Nanobody variants against an ArsR family regulator

The surface this nanobody covers consists of two helical stretches, the loops that follow them and some neighbouring strands, with both nonpolar and charged side chains on display. It belongs to a DNA-binding transcriptional regulator of the ArsR family from Pseudomonadota. All structures and binding effects described here are computed predictions, not laboratory measurements.

Target sequence: MSFDAQRSLTGRQVDEAAGMFSALADPQRLRLLILLAGREASVTELAEAQGEKLSTVSVRLKVLHAARLVGRRREGKSILYHLADDHVLALVASAVEHACENH

Starting nanobody: QVQLQESGGGLVQAGGSLRLSCAASGRNLRPLGMGWYRQAPGKEREFVATITITGRPYYADSVKGRFTISRDNAKNTVYLQMNSLKPEDTAVYYCAARESFVPRESVRAESSYDYWGQGTQVTVSS

The two are predicted to dock like this:
């Protein structure tokens, strides 16, 4: 940890990182990120995979999007969600692999 | 559709080395695990090695210490460096990829993999 003010994290940066972990703390939101780690998906595809209503999954995606964990892009008439970037992929993959390493 | 393209197979003398490559291509795909299986004539296909998206490798006991698996995530490509080759390593080598996370005990199972290459022949002469 650096105590030099030019090298220190700001309170804002720490708060943003904490917000990302807070958005991940819900198992249903984490399951969406897990699905998106392998491929992009529409709200319909994600809702079907979770066995949930479209409106319920849309609310979860809104939370993830506000936390900058997912993005979306238009493909034809569909909107596809994806993980925001490789840092989010690394975060999700590390957590899941760690959880799978017991034994 | 996802396609896996193996390369690097061939004929080599015992004690020699080969490097296999396998590139995964397809829209909206990020392989969360990639690996290698092999099948010798008259035998069932067997696990050789697999590597996770975070770079964690797993090996069959028969190749541990001789083979090294690695991946380039930017290229969706997995590599298998095969050193100290033996005639028993002669087989068709298949690349496999999965789009899901699996429990640690399942990383070696064929059923954990969604896509398979057509295979590349490795022949090790005595």
């Amino acid at each position: 940890m650096s105590f030099d003010a030019q090298r220190s994290l700001t309170g804002r940066q720490v708060d943003e990182a904490a917000g990302m972990f807070s958005a991940l703390a819900d198992p249903q939101r984490l399951r969406l990120l897990i699905l998106l780690a392998g491929r992009e998906a529409s709200v319909t595809e994600l809702a079907e995979a979770q066995g949930e209503k479209l409106s319920t999954v849309s609310v979860r995606l809104k939370v993830l999007h506000a936390a900058r964990l997912v993005g979306r892009r238009r493909e034809g008439k569909s909107i596809l969600y994806h993980l925001a970037d490789d840092h989010v992929l690394a975060l999700v993959a590390s957590a899941v692999e760690h959880a799978c390493e017991n034994h | 559709q996802v396609q896996l393209q193996e390369s690097g197979g061939g004929l080599v003398q015992a004690g020699g080395s080969l490097r296999l490559s396998c590139a995964a291509s397809g829209r909206n795909l990020r392989p969360l695990g990639m690996g290698w299986y092999r099948q010798a004539p008259g035998k069932e296909r067997e696990f050789v090695a697999t590597i996770t998206i975070t770079g964690r490798p797993y090996y069959a006991d028969s190749v541990k210490g001789r083979f090294t698996i690695s991946r380039d995530n930017a290229k969706n490509t997995v590599y298998l460096q095969m050193n100290s080759l033996k005639p028993e390593d002669t087989a068709v080598y298949y690349c496999a990829a999965r789009e899901s996370f699996v429990p640690r005990e399942s990383v070696r199972a064929e059923s954990s993999y969604d896509y398979w290459g057509q295979g590349t022949q490795v022949t090790v002469s005595s």

Residues are numbered sequentially along each chain, without an antibody numbering scheme, and belong to the binder unless marked as the target's. CDR1, CDR2 and CDR3 are the binding loops. Each design is made from, and compared with, the best so far, called the template.

1. Is the binder predicted to bind better with T52->D and I53->V? In CDR2, T52 hydrogen-bonds to target E97, and I53 rests against target L89. Result: No, predicted binding is worse, and the starting design remains the template. No reliable pose emerges. An aspartate could repel target E97, and the shorter valine could lose nonpolar contact, but the effects cannot be separated.

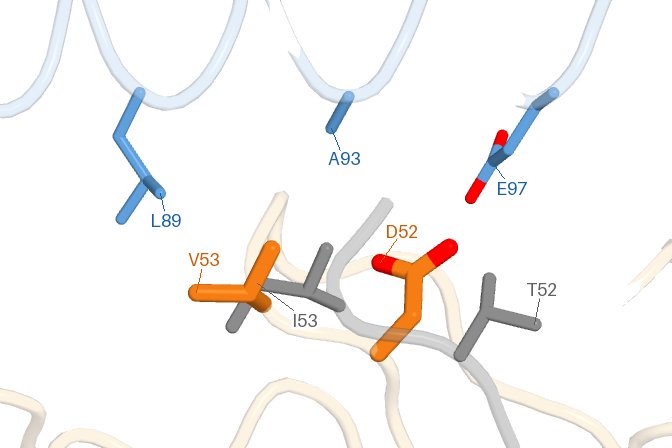
T52->D and I53->V near target L89, A93 and E97, with old side chains gray, new ones orange and target residues blue. Throughout, dashed lines are the polar contacts of just the one model drawn; the description keeps to bonds found in a majority of the models.

2. How do R30->K and T54->I affect recognition? R30 in CDR1 shares a backbone hydrogen bond with target G38 and touches target L89. T54 in CDR2 lies against target A93 and hydrogen-bonds to target E97. Result: Recognition is predicted to suffer, so the template stays. The new contacts are uncertain. Lysine keeps the charge with less reach, while isoleucine lacks the hydroxyl that probably suits target E97.

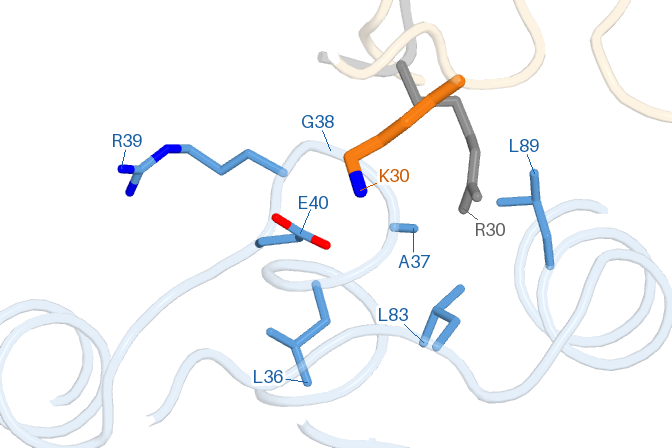
R30->K beside target A37, G38 and L89.

3. Is the pairing of N28->R and R104->E harmful or helpful? N28 in CDR1 touches target E40 and hydrogen-bonds to target R73, while R104 in CDR3 only grazes target C100, E101 and H103. Result: Very helpful, by prediction, and this becomes the template. R28 forms salt bridges with target E45 and E75, meets target L80 and bonds backbone to backbone with target E40. E104 hydrogen-bonds to the backbone of target C100 and N102 and lies against target E101. R30 also gains a bond to the backbone of target A37. The binder seems better anchored at both ends of the site, though neither change can take sole credit.

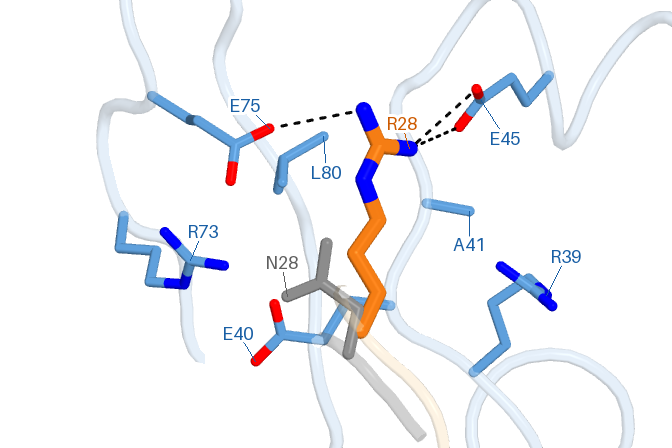
N28->R among target E40, E45, R73, E75 and L80.

4. Would the binder be expected to hold on more firmly with R30->F and F101->G? R30 bonds to the backbone of target A37 and G38, and F101 in CDR3 nestles among target I34, A37, A93, V96 and E97. Result: No, far less firmly in the model, and both changes are dropped. The binder cannot be placed with confidence. Glycine would leave a largely nonpolar patch uncovered, and phenylalanine cannot donate arginine's side-chain hydrogen bonds.

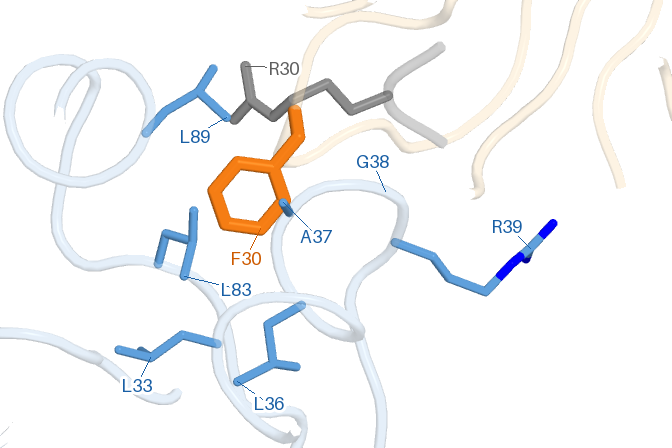
R30->F, laid onto the earlier design's pose, near target A37, G38 and L89.

5. Do T54->H and P103->S compromise recognition? T54 contacts target A93 and bonds to target E97, whereas P103 in CDR3 only brushes target C100. Result: Yes, predicted recognition is severely compromised, and the template stands. There is no dependable pose to inspect. Histidine may fit poorly in threonine's small space, and losing proline may loosen CDR3.

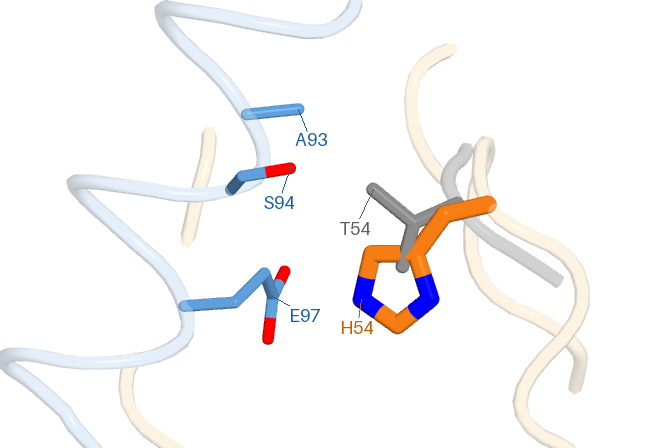
T54->H beside target A93, S94 and E97.

6. Is the binder predicted to bind better with R27->D, E99->N and V102->M? R27 in CDR1 forms a salt bridge with target E75. In CDR3, E99 forms one with target R39, and V102 hardly reaches target C100. Result: Yes, predicted binding is better, and all three changes enter the template. N99 settles against target G38, and L29 now meets target R39, although R28 stops leaning on target E40. M102 remains peripheral, and D27 sits near the like charge of target E75. With salt bridges lost, the contacts do not readily explain the gain.

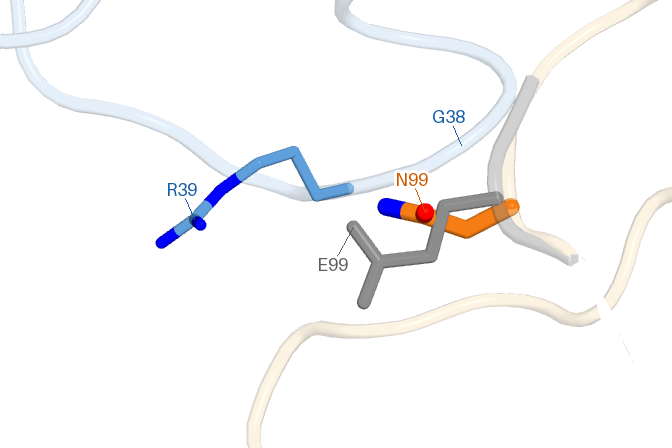
E99->N next to target G38 and R39.

7. What do T54->H and E104->V do to recognition? T54 touches target A93 and E97, and E104 bonds to the backbone of target C100 and N102. Result: Recognition suffers in the model, so neither is kept. H54 shifts to target S94 and keeps a backbone-mediated bond with target E97. V104 retains the bond to target C100 but loses the one to target N102. Both the altered fit against the helix and the missing polar side chain at 104 plausibly contribute.

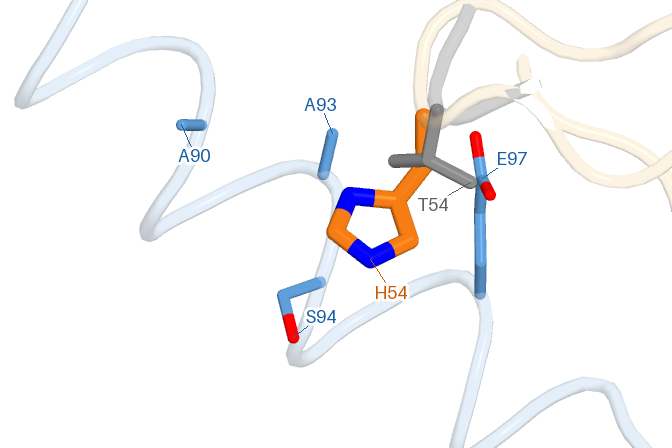
T54->H with target A90, A93, S94 and E97.

8. Are R30->A, L32->M and E104->Q together harmful or helpful? R30 engages target A37, G38 and L89, its CDR1 neighbour L32 covers target A37 and G38, and E104 holds target C100 through N102. Result: Very harmful, according to the prediction, and the template is unchanged. No trustworthy pose is found. Alanine removes most of the side chain at 30, a likely cost, but the other changes may share the blame.

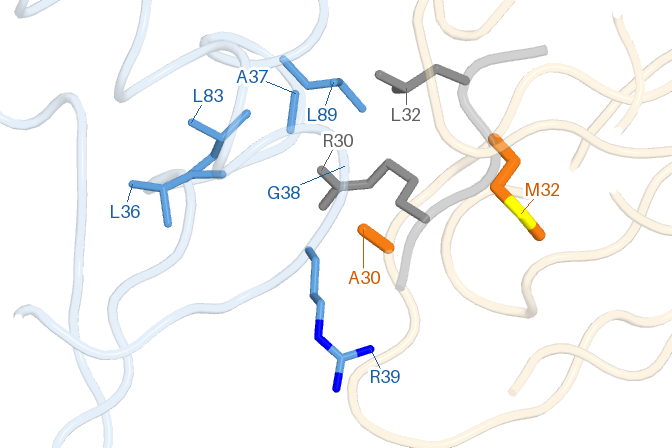
R30->A and L32->M near target A37, G38 and L89.

9. Would R28->S and F101->I give a firmer predicted hold? R28 pairs with target E45 and E75 and contacts target E40 and L80, while F101 spans target I34, A37, A93, V96 and E97. Result: No, the predicted hold is far weaker, and the template stays. S28 merely skims target G38 and R39. I101 still meets target I34, A93 and V96 but misses target A37 and E97. M102 gains contact, yet R30 and E104 lose bonds to target A37 and C100, respectively. Shrinking two well-connected side chains appears to unsettle the wider interface.

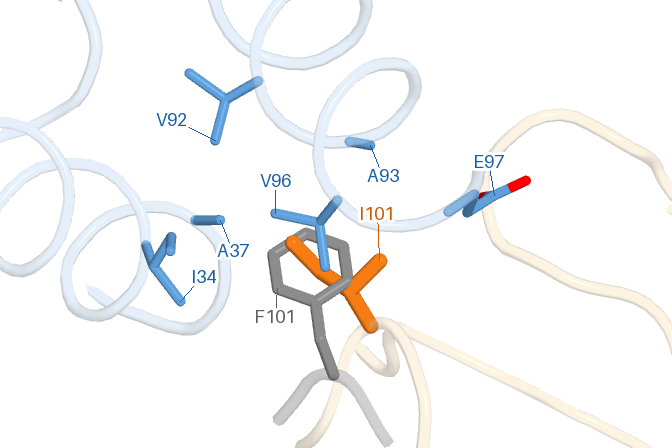
F101->I among target I34, A37, A93, V96 and E97.

10. Is recognition compromised by R30->F, L32->V and M102->L? R30 and L32 both contact target A37 and G38, R30 also reaches target L89, and M102 grazes target C100. Result: Yes, modelled recognition declines, and none is carried forward. F30 keeps the backbone bond to target G38 but lies along target R39 and E40, giving up target A37 and L89. V32 and L102 make little contact. I53 picks up target L89, apparently too little to offset the looser fit around target A37.

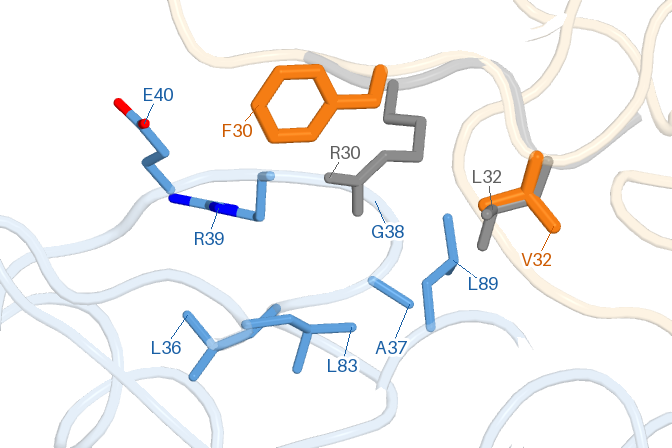
R30->F and L32->V beside target A37, G38, R39, E40 and L89.

11. Does predicted binding improve with L29->Q and F101->A? L29 in CDR1 leans on target R39, and F101 covers the patch around target I34, A93 and V96. Result: No, it is predicted to be far worse, and the template remains. The pose is unresolved. Alanine is probably too small to replace the ring, consistent with the glycine and isoleucine designs, although each includes a second change.

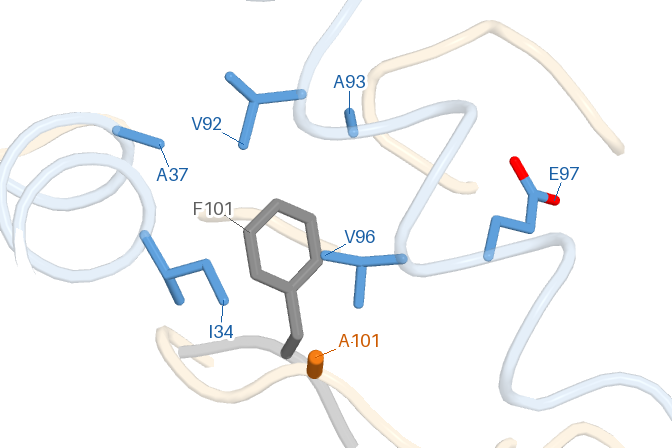
F101->A facing target I34, A37, A93 and V96.

12. How does recognition respond to R56->Y and E105->H? R56 in CDR2 forms a salt bridge with target E101, and E105 in CDR3 lightly brushes target N102. Result: Recognition is expected to suffer, so both are set aside. Y56 finds no lasting contact, and H105 stays marginal. The lost charge pair may matter if nothing makes up for it, but contacts elsewhere are both gained and lost, leaving the cause unclear.

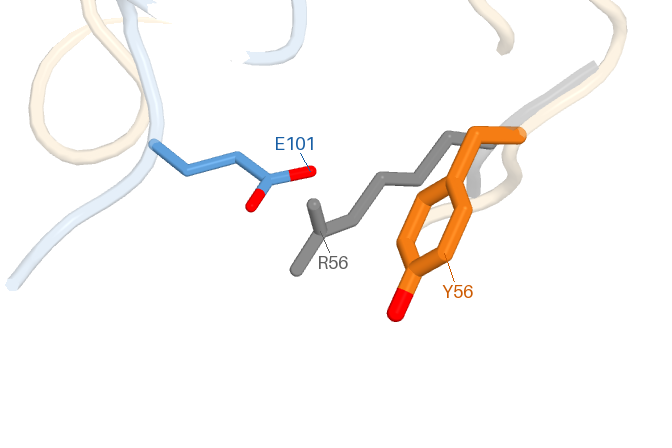
R56->Y near target E101.

13. Is combining R56->Q with E105->D harmful or helpful? Again, R56 pairs with target E101, and E105 scarcely meets target N102. Result: Neither, apparently, as predicted binding is about the same, and the template is retained. Q56 only grazes target E97, while D105 hydrogen-bonds to target N102. Either the salt bridge is dispensable or the new bond compensates for it.

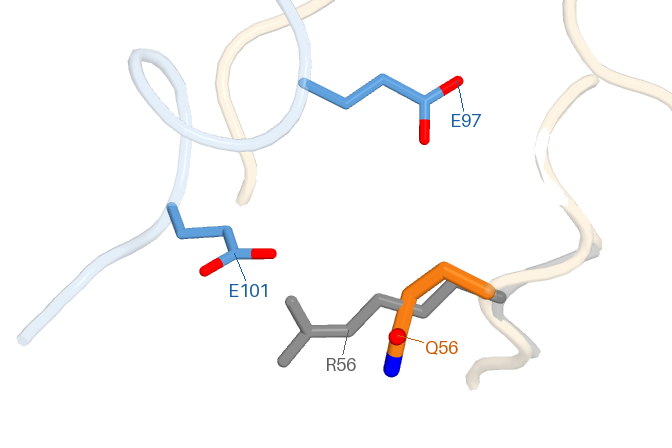
R56->Q near target E97 and E101.

14. Would the binder be expected to hold on more firmly with D27->R and L29->V? D27 lies close to the similarly charged target E75, and L29 rests on target R39. Result: Yes, more firmly by prediction, and this becomes the template. R27, the starting residue, forms a salt bridge with target E75, while V29 only skims target G38 and R39. Replacing repulsion with attraction is the likeliest reason, though it is not isolated. If so, design 6 gains despite its aspartate.

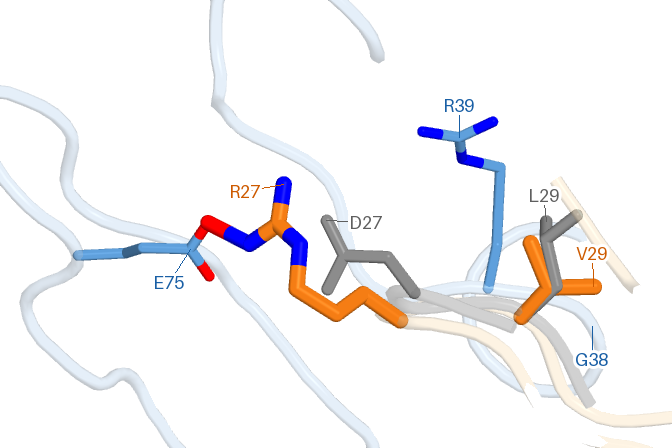
D27->R and L29->V with target G38, R39 and E75.

15. Do F101->W and E104->Q compromise recognition? F101 sits among target I34, A37, A93, V96 and E97, and E104 bonds to target C100 and N102. Result: Yes, predicted recognition falls sharply, and the template stands. W101 hydrogen-bonds to the backbone of target I34 and stays on the patch, but loses target A37 and E97. Q104 nearly disengages, and R30 and N99 no longer rest on target G38. The larger ring may displace the binder, although glutamine may also contribute.

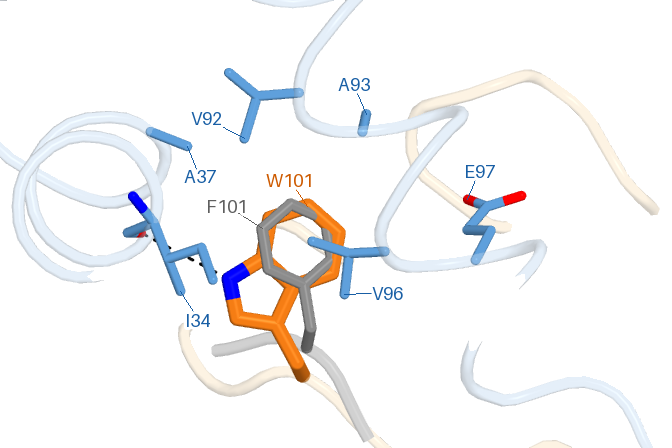
F101->W among target I34, A37, A93, V96 and E97.

16. Is the binder predicted to bind better with E104->P and E105->G? E104 bonds to the backbone of target C100 and N102, while E105 just reaches target N102. Result: No, computed binding is worse, and neither change is kept. P104 touches target C100 and E101 without hydrogen bonds, and G105 has no stable contact. Proline lacks both a backbone NH and a carboxylate, which probably accounts for the lost bonds.

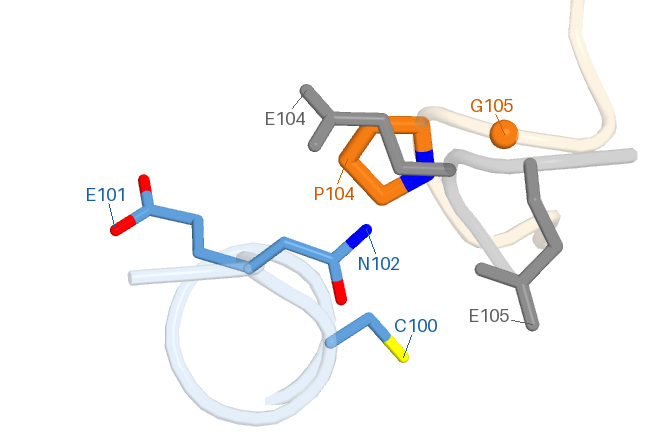
E104->P and E105->G alongside target C100, E101 and N102.

The best overall is design 14, with a confidently modelled interface and far better predicted binding than the start. It differs from the start by N28->R, L29->V, E99->N, V102->M and R104->E.

Final sequence: QVQLQESGGGLVQAGGSLRLSCAASGRRVRPLGMGWYRQAPGKEREFVATITITGRPYYADSVKGRFTISRDNAKNTVYLQMNSLKPEDTAVYYCAARNSFMPEESVRAESSYDYWGQGTQVTVSS

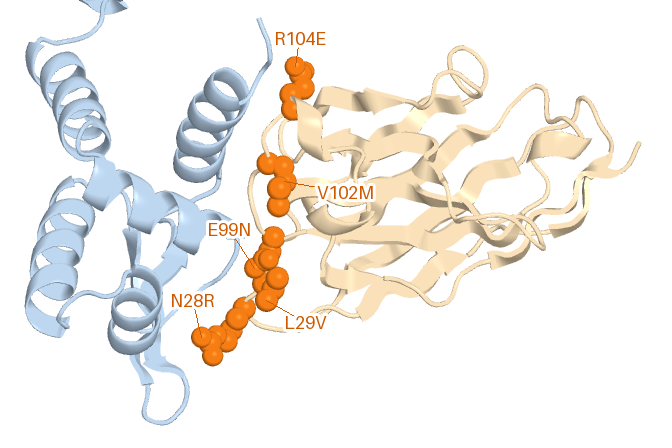
The whole final complex, with the target pale blue, the binder pale orange and side chains that differ from the start as orange spheres.

The predictions favor a nonpolar centre flanked by polar anchors, although every design combines changes, so individual preferences are inferred. Phenylalanine at 101 suits the patch formed by target I34, A37, A93 and V96. Arginines at 27 and 28 complement target E75 and E45, while R30, L32 and N99 gather around target A37 and G38. Small hydroxyl-bearing threonines at 52 and 54 suit target E97, and glutamate at 104 secures the backbone of target C100 and N102. Positions 56 and 105 tolerate glutamine and aspartate together, but fare worse with tyrosine and histidine.

The predictions argue against smaller or larger side chains at 101, losing arginine at 28 or 30, bulkier residues at 54, acidic residues at 27 or 52 facing target glutamates, and replacing E104 with valine, glutamine or proline.